# Side-chain changes in a minibinder for an RNA 2',3'-cyclic phosphodiesterase

The binder covers a surface of strands and adjoining loops on its target, the RNA 2',3'-cyclic phosphodiesterase from Fodinibius. The strands expose several arginines among aromatic and other nonpolar side chains, while the loops carry both acidic and basic residues. The binder is a helical protein of 66 residues.

Target sequence: MRLFIALPISESIKTQLAELKQPMDGVHWQSPDQMHLTLKFLGETKESPAQQLTDYLTNIEHPVLSLTINKLGTFPQSKKPRVLWAGIKKNDSLTTLHEKIEQLCTSLGFDPENRSFIPHITLARMKDVSKEDIAPFINQHEQFHISDILVDQFVLYESRLGSDGAIHHQLQNIKLEKH

Starting binder sequence: MVTNKDLYDILEEFEKEHGVMFDEMIDVYVYEKVYDKLKDKNPTYEELKEAATAYMKKIVEWYKQQ

The two are predicted to dock like this:
Amino acid sequence: MRLFIALPISESIKTQLAELKQPMDGVHWQSPDQMHLTLKFLGETKESPAQQLTDYLTNIEHPVLSLTINKLGTFPQSKKPRVLWAGIKKNDSLTTLHEKIEQLCTSLGFDPENRSFIPHITLARMKDVSKEDIAPFINQHEQFHISDILVDQFVLYESRLGSDGAIHHQLQNIKLEKH
Amino acid sequence: MVTNKDLYDILEEFEKEHGVMFDEMIDVYVYEKVYDKLKDKNPTYEELKEAATAYMKKIVEWYKQQ
């Protein structure tokens, strides 16, 4: 099973993000069903570790999140970016949830992430697009901002590679605590 | 000394040669399973390319079986 843990994005937020979509050479836009805020990539996971993970994820307790999207950007920040994304404004509660999930997964034998957590929602994959090619689009949307994004759950997803991109199935939803 | 940019150049070359486009999870996985494990062993560019290519070929074979 190919697994990841993410925050689902509401249909209202997905609609606002989809309004950014425009045809550009080498830019392959995510469908709404592919939009999420990844907390942990787990990758290829055998049945026993996957079942163990589902059993222990319910033990994570965390308050409901209020998030803000406040910029567009790319990964890597180089002359040849591969990912166009919407960035999440610094949020200590989100960082704490990520750390709880990272610690749980590491305790179950999943590899720790050595990369900094940069919370984002992927909008598009890019192939043969220079930084100079995408910069006008980013500058056009420098005022793009969505506040008060309420997130009341995180989800364990199974992802399958299809010919038209990844297809995600929810395996487990973990509710966040109100108040 | 190899860098993150060397890895992403290898990924892009592989995608072009094999007519595939990897998703973000595959980018992260090649980084963590290949580059991150090799970088401190002072690999040459060709050693990094060989290891990354072998891993990506396994991914493409797995993809075709689905």

All structures and binding effects described here are computed, and none has been measured. Each variant makes one change to the current lead, the best design up to that point, and is compared with it.

1. Y to R at position 63 is predicted to be very harmful. In the starting design this tyrosine, on the binder's third helix, rests against target L161. With arginine, the binder has no reliable placement, so new contacts cannot be read. A plausible cause is the added positive charge facing an arginine-rich surface. The starting design remains the current lead.

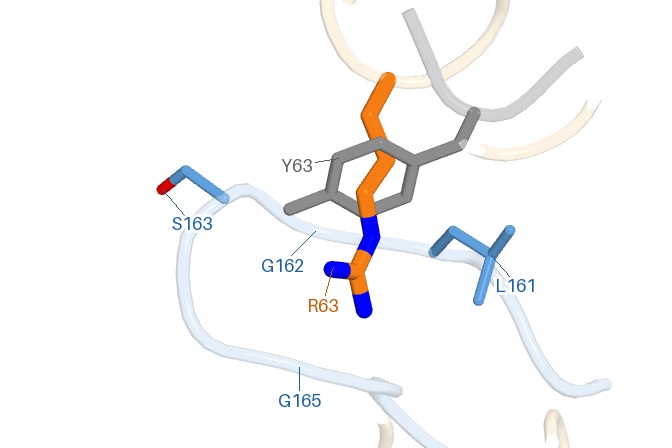
Y to R at position 63 near target L161, G162 and S163, with the old side chain in gray, the new one in orange and target residues in blue. Only one of the repeated predictions is pictured each time, with dashes for its possible hydrogen bonds; some don't hold up in repeat predictions, and the text doesn't count them.

2. With L to N at position 11, computed binding goes down sharply. This first-helix leucine only grazes target R82, yet the variant cannot be placed on the target with confidence. So small a contact hardly explains the loss. Leucine may support the binder's own fold, which the polar, less helix-friendly asparagine would do poorly. L11 stays.

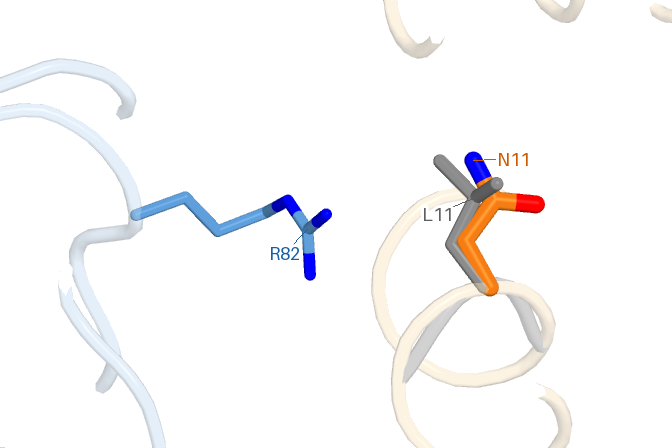
L to N at position 11 beside target R82, with the variant laid onto the earlier design's pose.

3. E to Y at position 24 gives a variant predicted to bind much more weakly. The glutamate, at the start of the second helix, lies against target F41 and hydrogen bonds to target H120 and T122. Tyrosine leaves the binding mode uncertain. A carboxylate can accept several hydrogen bonds in a small space, and a bulky ring probably cannot reproduce that arrangement. The glutamate is kept.

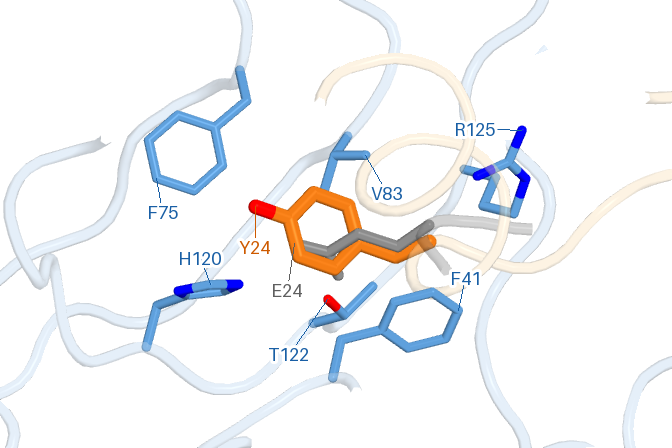
E to Y at position 24 among target F41, V83, H120 and T122.

4. M to Y at position 25 is predicted to be harmless, with no clear gain. From the second helix, methionine touches target R2, F4 and F41. Tyrosine keeps these partners, adds target G43 and hydrogen bonds to the target backbone at L3 and G43. However, binder E24 loses its packing against target F41, as does binder Y29 against target L42. The gains and losses may cancel, and the current lead keeps methionine.

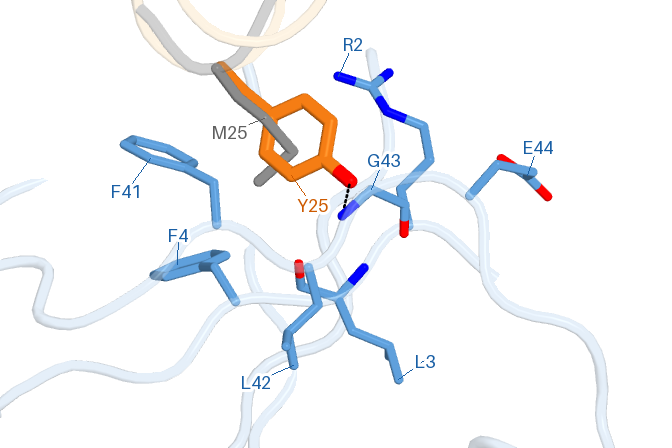
M to Y at position 25 with target R2, L3, F4, F41 and G43.

5. F to D at position 22 is predicted to be severely damaging. This residue sits in the loop before the second helix and hydrogen bonds to target R125 through its backbone. Aspartate has the same backbone atoms, yet no dependable complex emerges. The phenylalanine ring may hold the loop in the shape that presents that backbone to the target. The change is dropped.

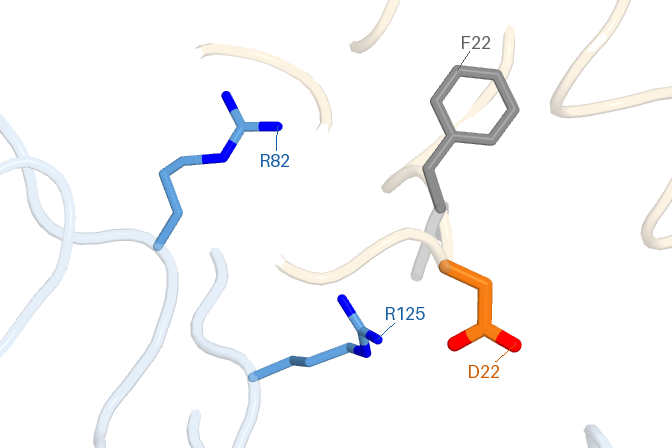
F to D at position 22 with target R82 and R125.

6. V to W at position 20 sends computed binding far down. The valine, in the same loop, makes only glancing contact with target K127, and the tryptophan variant has no trustworthy position on the target. The contacts do not account for this, though the much larger ring could crowd or reshape the loop. Valine remains.

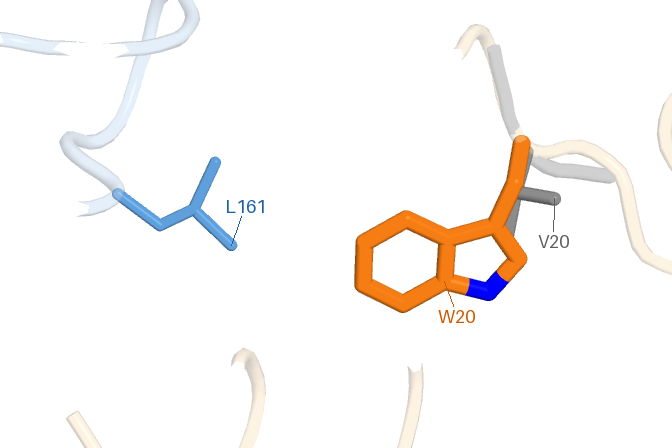
V to W at position 20, drawn with target L161.

7. After K to I at position 5, computed binding is about the same. The lysine, early in the first helix, has no consistent partner on the target, and isoleucine merely brushes target S78. Elsewhere, binder Y29 loses its packing against target L42. Position 5 seems too peripheral for this swap to matter much, and the change is not carried forward.

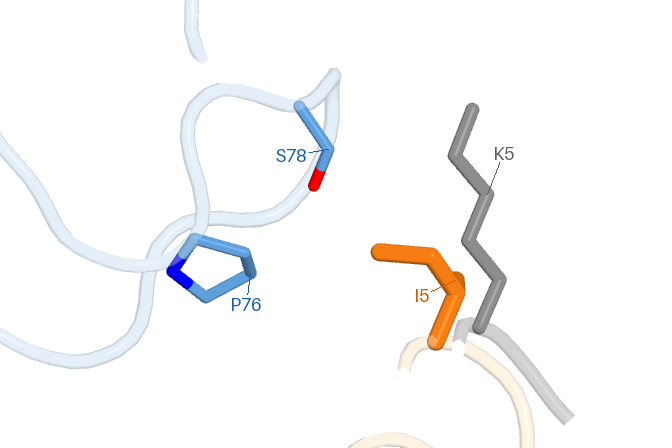
K to I at position 5 near target P76 and S78.

8. I to Y at position 26 is predicted to be strongly harmful. This second-helix isoleucine lies just within reach of target R2 and L161. With tyrosine, the model cannot settle how the binder sits. There is little direct contact to lose, so a likelier explanation is that the long, rigid ring fits this space badly. The current lead is unchanged.

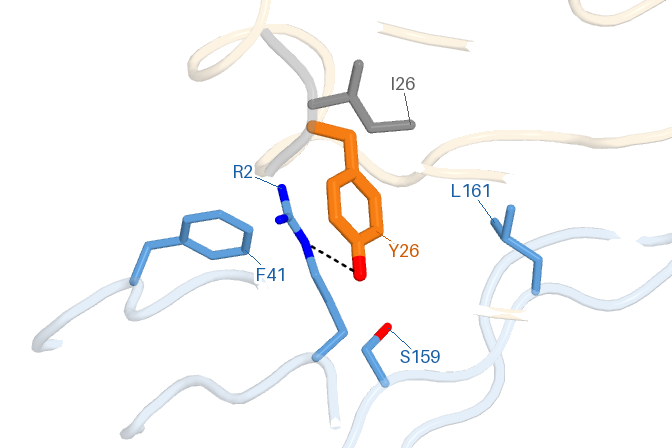
I to Y at position 26 with target R2, F41, S159 and L161.

9. Y to M at position 29 gives a variant predicted to bind much more tightly. The tyrosine, on the second helix, lies over target L42 and G43 and hydrogen bonds to the target backbone at L42 and E44. Methionine gives up those bonds but keeps the packing and extends it to target F41. Binder K37 also gains a salt bridge to target D111. A flexible nonpolar chain may fit this patch better and let the helix seat more favorably. This variant becomes the current lead.

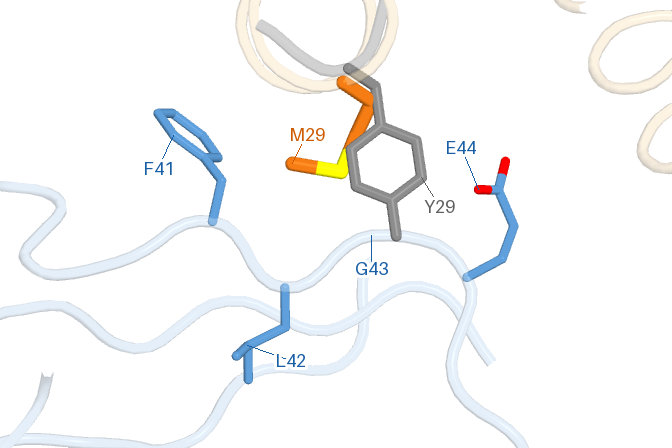
Y to M at position 29 beside target F41, L42, G43 and E44.

10. With K to F at position 37, computed binding goes down steeply. The lysine, farther along the second helix, forms the salt bridge to target D111 that has just appeared. Phenylalanine cannot pair with a carboxylate and finds no lasting contact of its own, which suggests that the charge pair matters. The current lead keeps K37.

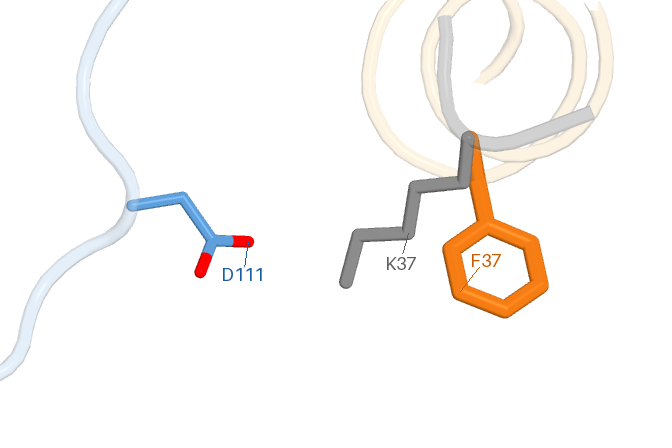
K to F at position 37 with target D111.

11. D to V at position 23 is predicted to be highly damaging. The aspartate, in the loop just before the second helix, forms a salt bridge with target R2. Valine removes the charge, and the binder's placement becomes unreliable. Losing the bridge is a likely cause, although aspartate in such a spot can also stabilize the start of a helix. D23 is retained.

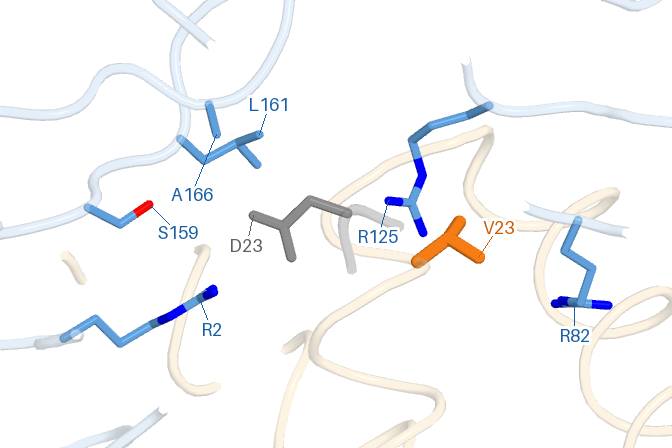
D to V at position 23 with target R2, R82, R125 and L161.

12. D to E at position 36 is predicted to be tolerated, leaving binding about level. The second-helix aspartate hydrogen bonds to target N114, whereas the longer glutamate simply leans on it. Meanwhile, binder E32 gains hydrogen bonds to the side chain and backbone of target N114 and packs against target E113. One binder residue appears to take over the other's job without net benefit, so aspartate stays.

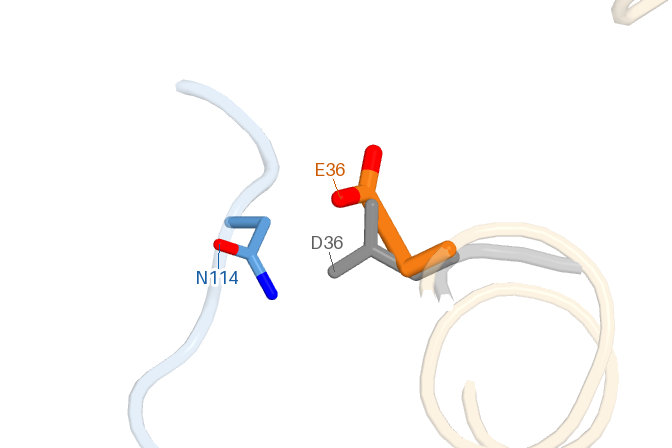
D to E at position 36 beside target N114.

13. E to K at position 24 yields a variant predicted to bind far more weakly. In the current lead, the glutamate fits against target F41 and V83 while hydrogen bonding to target H120 and T122. Lysine, like tyrosine before it, gives no convincing complex. It reverses the charge, and its ammonium group cannot accept hydrogen bonds. Together the two variants suggest that this site depends on glutamate's shape and carboxylate, and E24 is again kept.

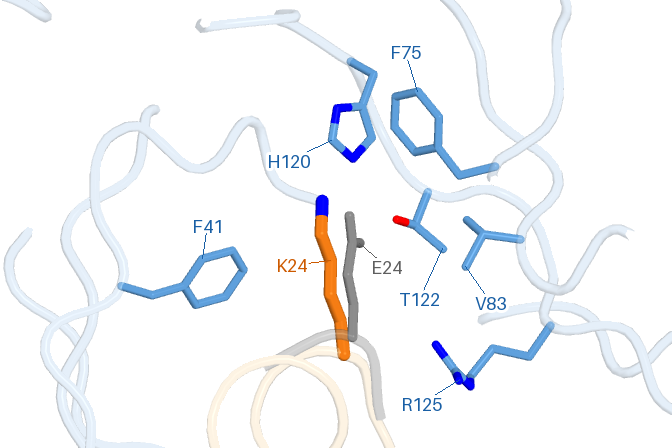
E to K at position 24 among target F41, V83, H120, T122 and R125.

14. Y to E at position 63 leaves computed binding essentially unchanged. In the current lead, the tyrosine touches target R2 and L161 and hydrogen bonds to that arginine. Glutamate forms a salt bridge with R2, still touches L161 and hydrogen bonds to its backbone. Elsewhere, binder K5 meets target K80, and binder D9 and E12 form salt bridges with target K80 and R82, respectively. Binder M29, however, loses its packing against target F41, L42 and G43, which may offset the gains. Tyrosine stays, though the contrast with variant 1 fits the idea that positive charge is unwelcome here.

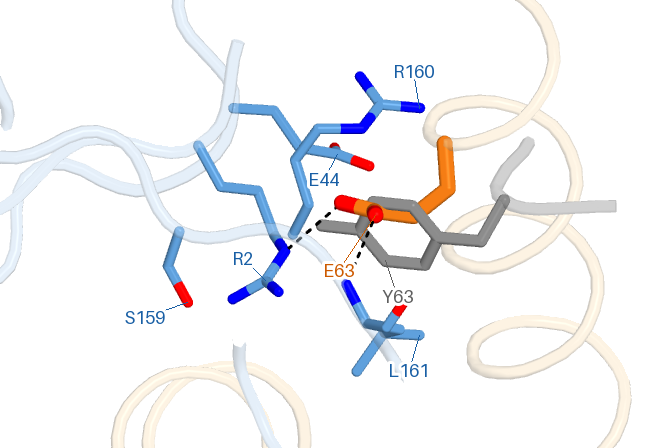
Y to E at position 63 with target R2, R160 and L161.

15. E to N at position 32 is predicted to be helpful. The second-helix glutamate sits close to target E113, putting two negative charges together. Neutral asparagine hydrogen bonds to E113 instead. Turning a repulsion into an attraction probably explains the gain, even though binder K16 now comes near the like-charged target K80. This variant, carrying M29 and N32, becomes the current lead.

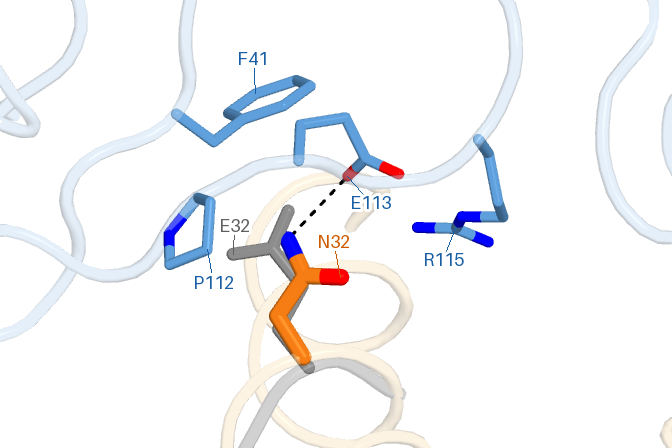
E to N at position 32 near target P112, E113 and R115.

16. With I to D at position 26, computed binding goes up. Isoleucine scarcely reaches target R2, while aspartate forms a salt bridge with it. Binder E12 also gains packing against target K80, and binder W62 against target R160 and L161. Set beside the tyrosine of variant 8, this suggests that the position suits a compact side chain that complements the arginine's charge. D26 joins the current lead.

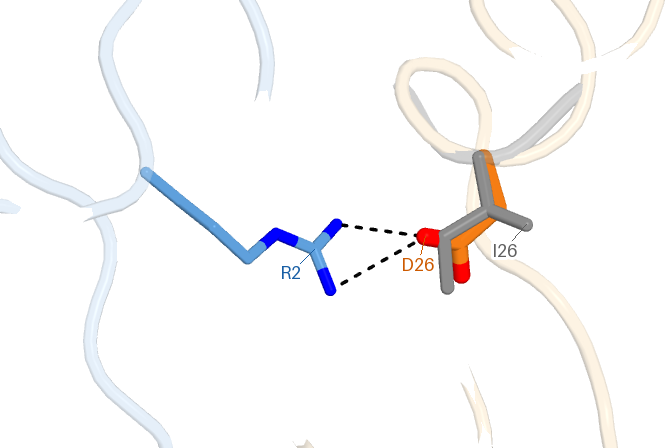
I to D at position 26 beside target R2.

17. E to D at position 12 is predicted to be harmless but brings no clear advantage. The first-helix glutamate lies along target K80 and forms a salt bridge with it, though it also sits near the negative target D128. The shorter aspartate drops these contacts and pairs with target R82. Trading one salt bridge for another appears roughly even, and glutamate is kept.

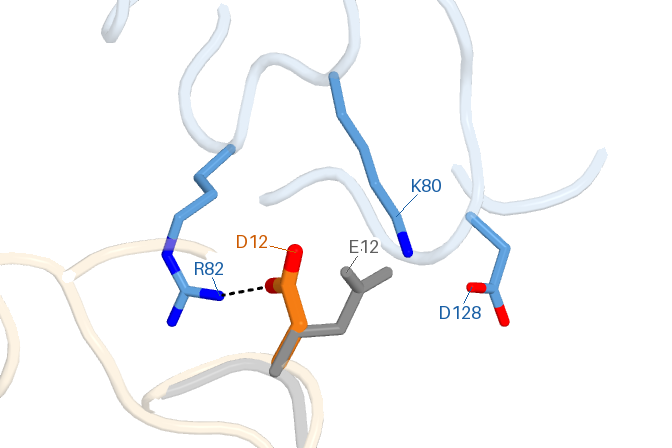
E to D at position 12 with target K80, R82 and D128.

The best design overall is variant 16, which combines Y to M at position 29, E to N at position 32 and I to D at position 26. It is predicted to bind much more tightly than the starting design, and its interface is modelled with confidence.

Final binder sequence: MVTNKDLYDILEEFEKEHGVMFDEMDDVMVYNKVYDKLKDKNPTYEELKEAATAYMKKIVEWYKQQ

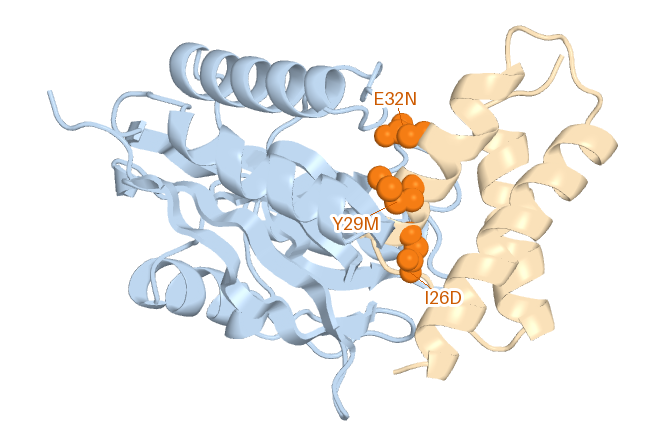
The whole final complex, with the target in pale blue, the binder in pale orange and the side chains that differ from the start as orange spheres.

The predictions favor an interface carried by the binder's second helix and the loop leading into it. Acidic side chains meet the target's arginines: binder D23 and D26 pair with R2, binder D27 with R82 and R125, and binder E15, from the first helix, with R82. At position 24 they favor glutamate, bonded to target H120 and T122. Nonpolar binder residues M25, V28 and M29 cover the patch around target F41, with methionine strongly preferred to tyrosine at position 29. Positions 15, 27 and 28 are never varied, so their roles rest on modelled contacts alone.

Along the target loop from D111 to N114, the preferred charge shifts. Here the predictions favor lysine at binder position 37, a neutral hydrogen-bonding side chain at 32, and either acid at 36. The changes tried at positions 5, 12 and 25 make little difference, as does glutamate at 63.

The predictions argue against arginine at binder position 63, bulky rings at 20 and 26, and removing the charges at 23, 24 or 37. They also favor keeping binder L11 and F22, whose side chains make little contact with the target but may hold the binding surface in shape.